Researcher: The target is a STAS domain protein from a mine drainage metagenome.

Target sequence: MDYEIIVDQDSVGTLRCQGRLTLPASGGFATVSDQMKATGCRTWIVDLSGVDFIDSAGMWTLLMMRDVVMQMNGRLTLSGAAGQVAKALRLTRFDDLIGVEP

Starting binder: MSREEMYRIIYEYMEELEEIIEEAKKAKSEEEFKEILRKRIRPLLEKIRKEHGLSEEDVREMGKMIFKFGLWIYRALN

Structure prediction before any mutation:
């Protein structure tokens, strides 16, 4: 997937995704995690407005991103999902996973 | 190991995991889905443990990650 990280003046990190949300590009999961951690931001938005497709790999990647933020005692929300992406994510249910244990 | 590495390793088994989730989706309730999922992910976790030489602690953590993923997919469809 193609993505960029934007940090605003309030220390809010935005991970803006484009095209198809699948596995991270070059460097894989560790690269995305390291980049997010390096900003020092604890409030994150994943901007999906440029995303027109998500699959299991993309959903798995979103869970990883949430875990990274949770380890920093932060919060992560999804924004801008539409069409197939919004349907696949059931955005209100993404938040329901926070307290789930086996 | 790091959680990022756990995500990468589990992805190697995504096809098997999707098959497990598809079988569990035949459940008539969310509680039945959870029970089936817990039961079916155990052999997968043992396979991952053996193939990657993982500790019991790492396998337990991976189990939690897989369970959350399965539940998210179930709720996205229902």
């Amino acid at each position: 997937m193609d993505y960029e990280i934007i940090v605003d003046q309030d220390s809010v990190g935005t991970l803006r995704c484009q095209g198809r949300l699948t596995l991270p590009a070059s460097g894989g999961f560790a690269t995305v995690s390291d980049q997010m951690k390096a900003t020092g931001c604890r409030t994150w938005i994943v901007d999906l407005s440029g995303v027109d497709f998500i699959d299991s790999a993309g959903m798995w990647t979103l869970l990883m991103m949430r875990d990274v933020v949770m380890q920093m005692n932060g919060r992560l929300t999804l924004s801008g999902a539409a069409g197939q992406v919004a349907k696949a994510l059931r955005l209100t249910r993404f938040d329901d996973l926070i307290g789930v244990e086996p | 190991m790091s959680r990022e590495e756990m995500y990468r390793i589990i992805y190697e088994y995504m096809e098997e995991l999707e098959e497990i989730i598809e079988e569990a989706k035949k459940a008539k309730s969310e509680e039945e889905f959870k029970e089936i999922l817990r039961k079916r992910i155990r052999p997968l976790l043992e396979k991952i443990r053996k193939e990657h030489g993982l500790s019991e602690e790492d396998v337990r953590e991976m189990g939690k990650m897989i369970f959350k993923f399965g539940l998210w997919i179930y709720r996205a469809l229902n």

All structures and binding effects here are computed predictions, not measurements.

The binder's Tyr11 rests against target Leu23, Ala57 and Trp60. What does Y11R do to the strength of the complex?

Modeller: It is predicted to weaken it, so the starting binder remains our reference. Arg11 keeps target Leu23 and Trp60 and trades Ala57 for Pro24. A flexible, charged chain probably suits this nonpolar patch less well than a ring.

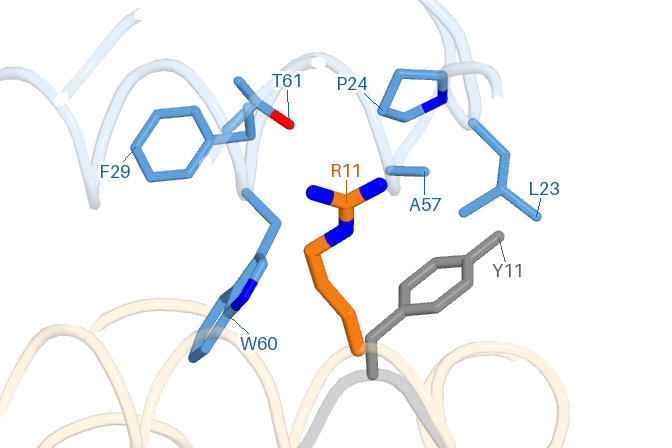
Y11R, with the old side chain gray, the new one orange, and target residues including Leu23 and Trp60 blue. In every panel, a dashed line is a polar contact in that particular model; the text follows the consensus of the predictions, so the two can differ.

Researcher: Binder Glu4 hydrogen-bonds to target Ser33 and forms a salt bridge with Lys37. Should I expect E4Q to leave binding intact, or change it?

Modeller: Expect a change for the worse. The binder shifts, and Gln4 lies against target Val68, having lost both partners. Giving up the charge pair may be the cost.

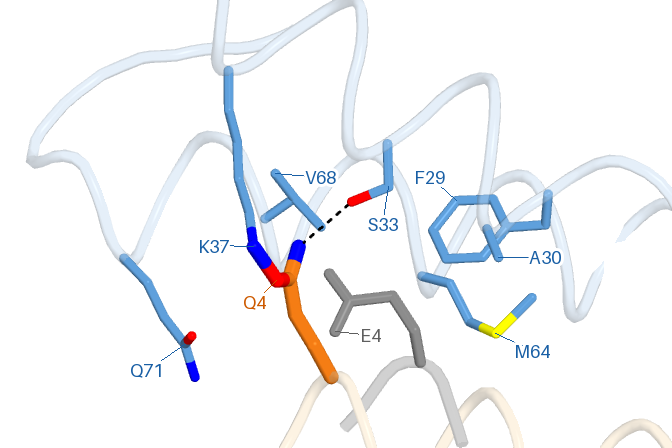
E4Q beside target Ser33, Lys37 and Val68.

Researcher: Binder Ile10, like Tyr11, touches target Trp60. What's the binding verdict on I10L/Y11S?

Modeller: Very unfavorable: predicted binding is much weaker, and the mutant has no reliable placement. Losing the large ring is a plausible cause, but the mutations aren't separated.

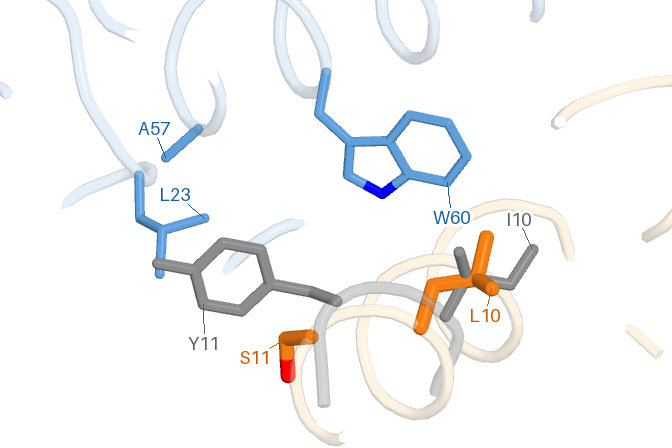
I10L/Y11S laid onto the reference pose, with target Leu23, Ala57 and Trp60.

Researcher: Binder Tyr7 touches target Phe29, Trp60, Leu63 and Met64 and hydrogen-bonds to Asp67. Binder Met14 meets target Ser56 and Trp60, while binder Ile73 grazes target Met59. After Y7K/M14F/I73L, does the binder attach better?

Modeller: Yes, it is predicted to, and this mutant becomes the reference. In a shifted pose, Lys7 forms a salt bridge with target Asp67, Phe14 adds target Leu23 and Ala57, and Leu73 stays peripheral. Both the charge pair and the broader nonpolar cover could help, though this mutant cannot apportion credit.

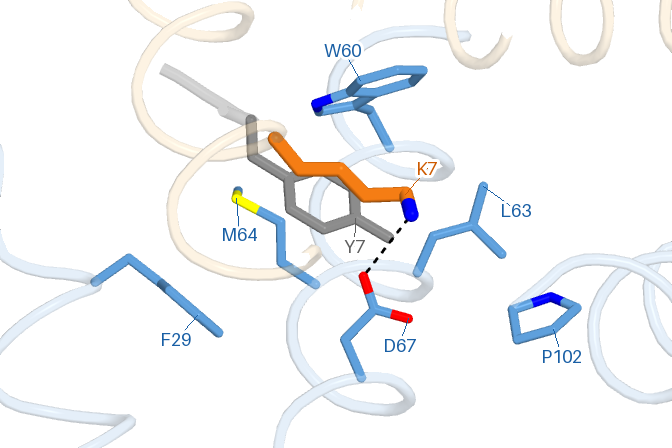
Y7K among target Trp60, Leu63, Met64 and Asp67.

Researcher: Binder Glu4 now lies against target Phe29, Asp67 and Val68, and binder Arg8 against target Phe29, Ala30 and Met64. Estimate whether E4L/R8M improves, impairs or maintains binding.

Modeller: It improves predicted binding, and both mutations join the reference. Leu4 adds target Met64 and Gln71, Met8 keeps arginine's neighbors, and binder Tyr11 gains a hydrogen bond to target Thr61. This largely hydrophobic surface probably prefers side chains that shed water more easily than charged ones.

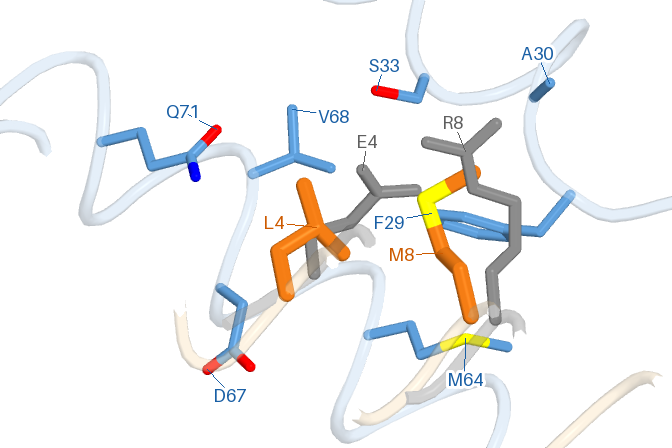
E4L/R8M facing target Phe29, Met64 and Val68.

Researcher: Further along the first helix, binder Glu15 touches target Leu23. What happens to binding with E15L?

Modeller: Computed binding increases, so Leu15 is carried forward. It touches the same target leucine. The gain could come from better hydrophobic contact or simply from removing a charge beside a nonpolar residue.

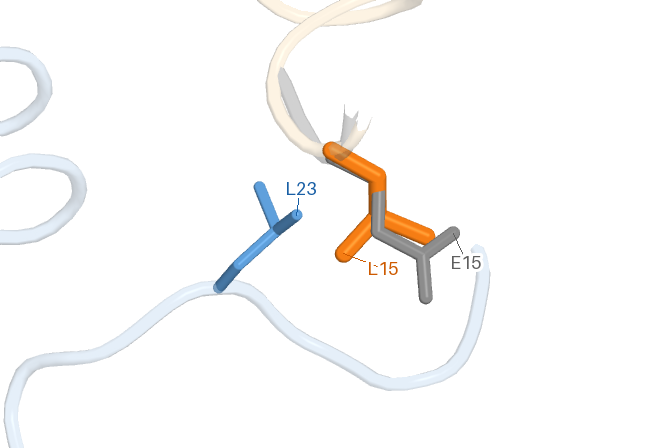
E15L next to target Leu23.

Researcher: Binder Phe14 covers target Leu23, Ser56, Ala57 and Trp60. What does reverting it, F14M, do to the complex's strength?

Modeller: It weakens the modelled complex. Met14 keeps those target contacts except Ser56. A broad, rigid ring seems to fill this site better, suggesting that phenylalanine contributes to the earlier gain.

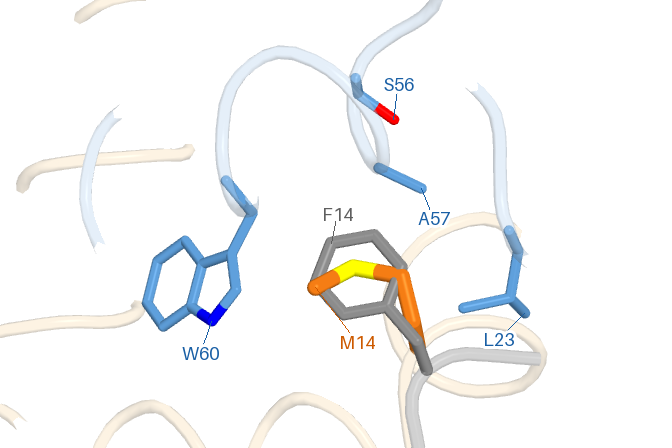
F14M with target Leu23, Ser56, Ala57 and Trp60.

Researcher: Binder Tyr11 now spans target Leu23, Pro24, Gly28, Phe29, Trp60 and Met64. On the binder's third helix, Met65 skims target Trp60, and Phe69 contacts target Ser56, Met59, Trp60 and Leu63. Should Y11V/M65A/F69L leave binding intact, or change it?

Modeller: It changes predicted binding greatly for the worse, and no dependable bound arrangement emerges. All three side chains shrink, probably stripping away the packing around target Trp60.

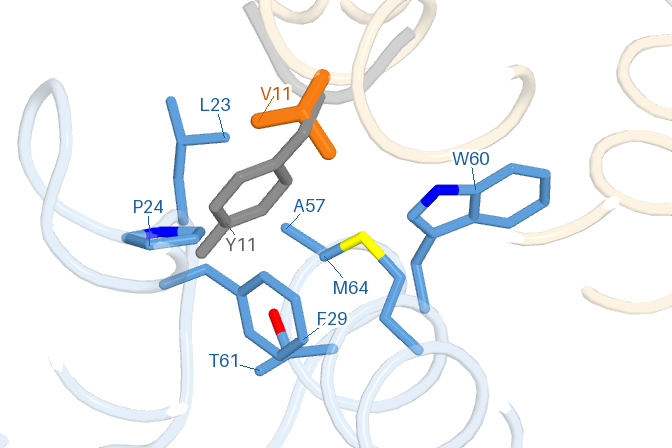
Y11V near target Leu23, Trp60, Thr61 and Met64.

Researcher: Binder Leu4 sits among target Phe29, Met64, Asp67, Val68 and Gln71. What's the verdict on changing it along with those same two rings, in L4N/Y11F/F69Q?

Modeller: Strongly unfavorable, with far weaker binding expected. The pose is too uncertain to read contacts from. Polar amides at two hydrophobic sites are plausible culprits, though the missing tyrosine hydroxyl may matter too.

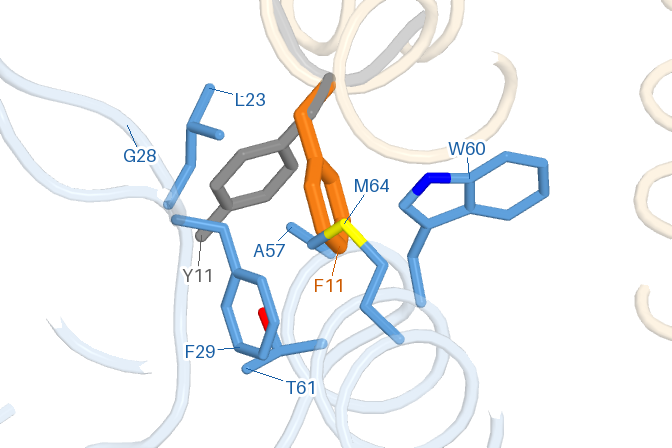
Y11F laid onto the reference pose, with target Phe29, Trp60 and Thr61.

Researcher: Binder Lys7 pairs with target Asp67, Tyr11 bonds to target Thr61, and binder Glu18 bonds to target Ser56 near the like-charged Asp55. Does K7M/Y11F/E18L attach better?

Modeller: No, it is predicted to attach less well. Met7 and Phe11 still lie against target Trp60 and Met64, but the salt bridge and both hydrogen bonds disappear. That apparently outweighs any relief near target Asp55 and a new bridge from binder Arg3 to target Asp67.

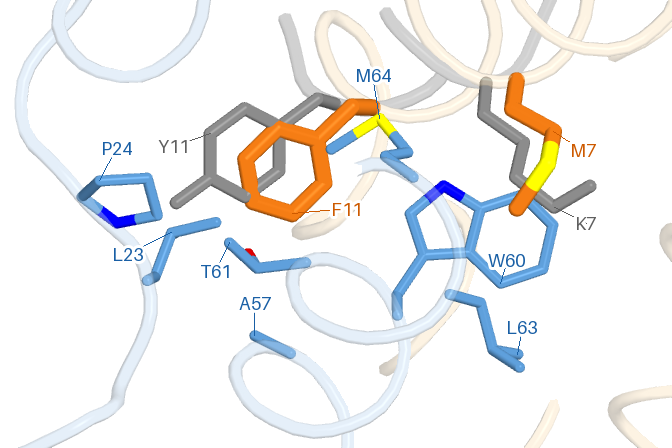
K7M/Y11F beside target Trp60, Thr61 and Met64.

Researcher: Binder Arg3 pairs with target Glu101, as Lys7 does with target Asp67, and binder Ala76 touches target Thr92. Would you estimate that R3E/K7L/A76G improves, impairs or maintains binding?

Modeller: It severely impairs computed binding. Both salt bridges vanish, Glu3 sits near target Asp67, and Gly76 only brushes target Leu91 and Thr92. Replacing positive charge with negative near these target acids probably hurts.

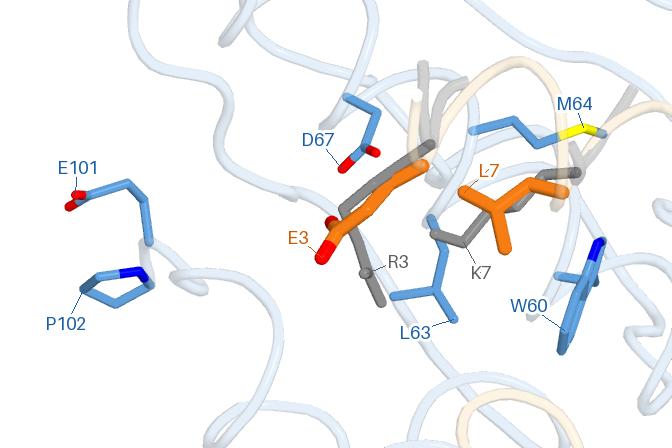
R3E/K7L with target Trp60, Asp67 and Glu101.

Researcher: What happens with A76G alone, which removes the methyl group resting on target Thr92?

Modeller: Predicted binding stays put, and the reference keeps alanine. Gly76 again makes only faint contact with target Leu91 and Thr92. The methyl seems dispensable, which points to R3E/K7L for the previous loss.

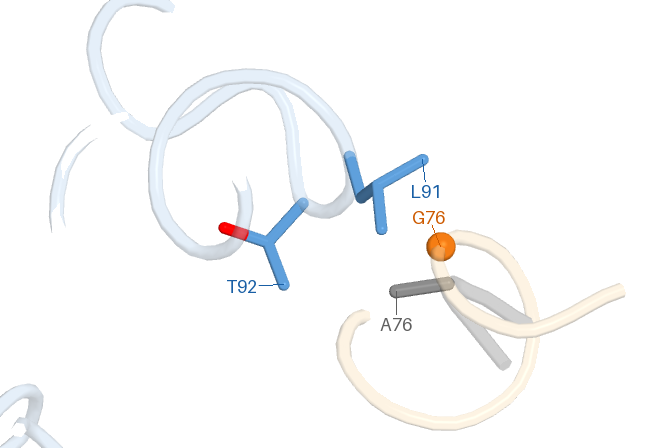
A76G beside target Leu91 and Thr92.

Researcher: Binder Ile10, Tyr11 and Phe14 all press on target Trp60. What does I10M/Y11G/F14M do to the complex's strength?

Modeller: It is predicted to weaken it greatly. Both methionines still reach target Trp60, but Gly11 loses nearly everything tyrosine touches. Since F14M alone costs less, I suspect the missing Tyr11 ring and glycine's tendency to loosen helices.

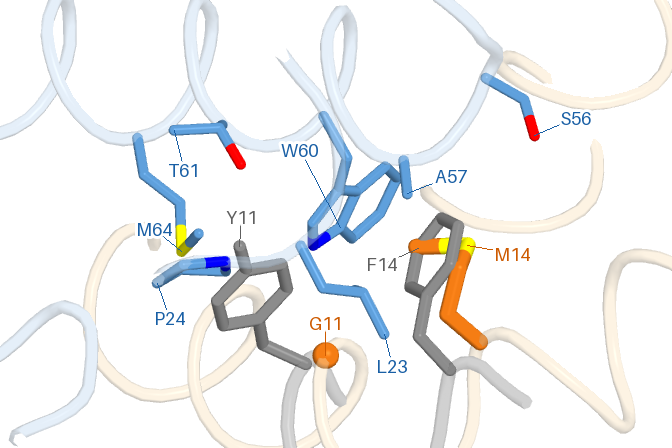
Y11G/F14M facing target Leu23, Ala57 and Trp60.

Researcher: Binder Leu73, on the third helix, just grazes target Ser56. Should I expect L73V to preserve binding or change it?

Modeller: Expect a large change for the worse. Val73 makes no consistent target contact, and binder Tyr11 loses target Gly28 and Phe29. The local contacts don't explain so large a drop. Valine, branched near the backbone, might disturb the helix or its packing within the binder.

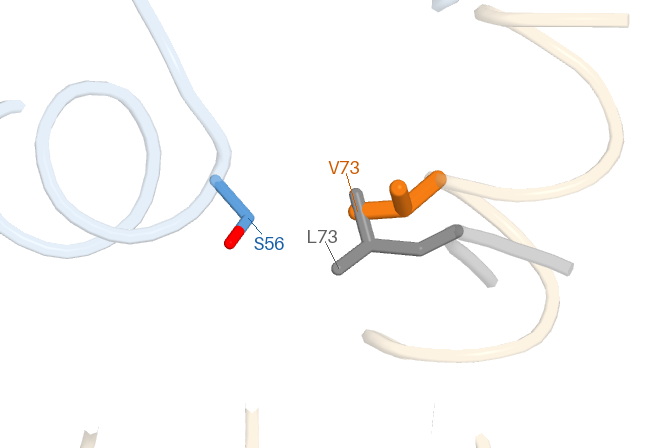
L73V near target Ser56.

Researcher: Binder Met8 touches target Phe29 and Ala30, next to the broad patch under binder Tyr11. What's the verdict on M8F/Y11R?

Modeller: Unfavorable: weaker predicted binding. Phe8 keeps both contacts and adds target Met64, while Arg11 merely skims the surface. Arginine is the likelier cause, since it also sets back the starting binder.

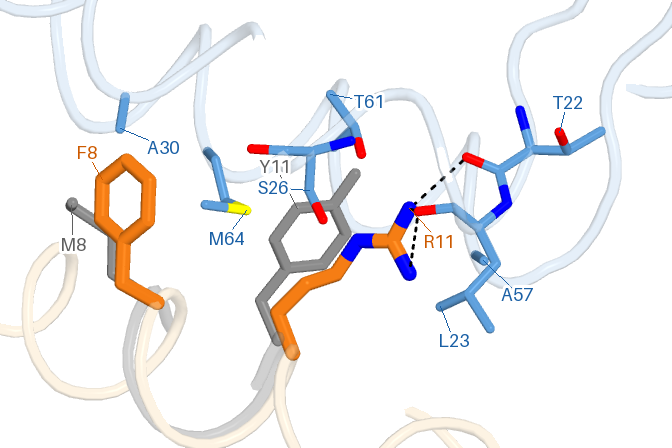
M8F/Y11R with target Leu23, Ala30, Thr61 and Met64.

Researcher: Binder Trp72 nestles against target Met59, Thr92, Phe94 and Leu97, hydrogen-bonding to the Thr92 backbone. K7I/F14L/W72T replaces it, along with the lysine at target Asp67 and a ring over target Trp60. Does this mutant attach better?

Modeller: No, far less well in the predictions, with no trustworthy docked position. Losing two aromatic groups and a charge pair probably removes too much support, though their shares are unknown.

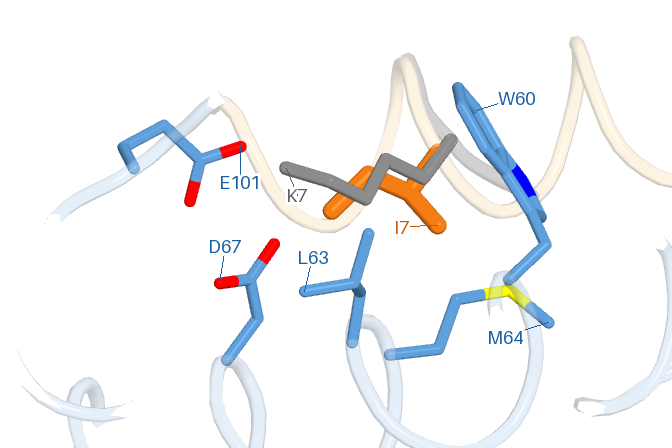
K7I laid onto the reference pose, with target Trp60, Met64 and Asp67.

Researcher: Binder Leu15 rests on target Leu23. Estimate whether L15Q improves, impairs or maintains binding.

Modeller: It is expected to maintain it, and the reference keeps leucine. Gln15 hardly reaches target Leu23, so the gain from E15L probably owes more to removing the charge than to leucine's packing.

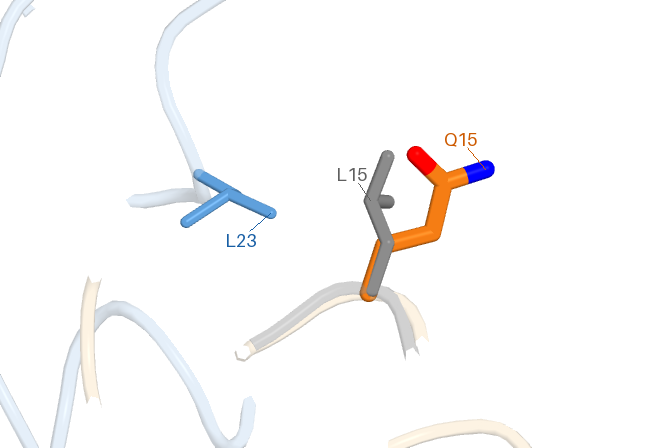
L15Q next to target Leu23.

Researcher: Which design comes out best overall?

Modeller: The one carrying E4L/Y7K/R8M/M14F/E15L/I73L. It is predicted to bind far better than the starting binder, with a confidently modelled interface.

Its sequence: MSRLEMKMIIYEYFLELEEIIEEAKKAKSEEEFKEILRKRIRPLLEKIRKEHGLSEEDVREMGKMIFKFGLWLYRALN

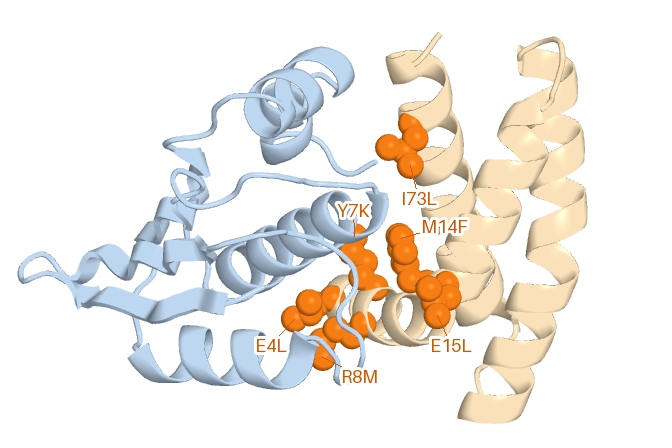
The final complex, with the target pale blue, the binder pale orange, and side chains that differ from the start as orange spheres.

Researcher: What does this target want from a binder?

Modeller: The predictions favor hydrophobic cover around target Trp60, Met64, Leu23 and Phe29. On the binder's first helix, that means aromatic Tyr11, which also bonds to target Thr61, and Phe14, with nonpolar residues at 4 and 8 and an uncharged one at 15. Positive side chains at binder positions 3 and 7 complement target Glu101 and Asp67.

On the binder's third helix, Phe69 and Trp72 extend the aromatic cover toward target Met59 and Phe94, although neither is changed alone. Binder position 73 favors leucine over valine despite little target contact, while 76 tolerates glycine. The predictions argue against shrinking the rings, putting arginine at binder position 11, or bringing negative charge near target Leu23 or Asp67.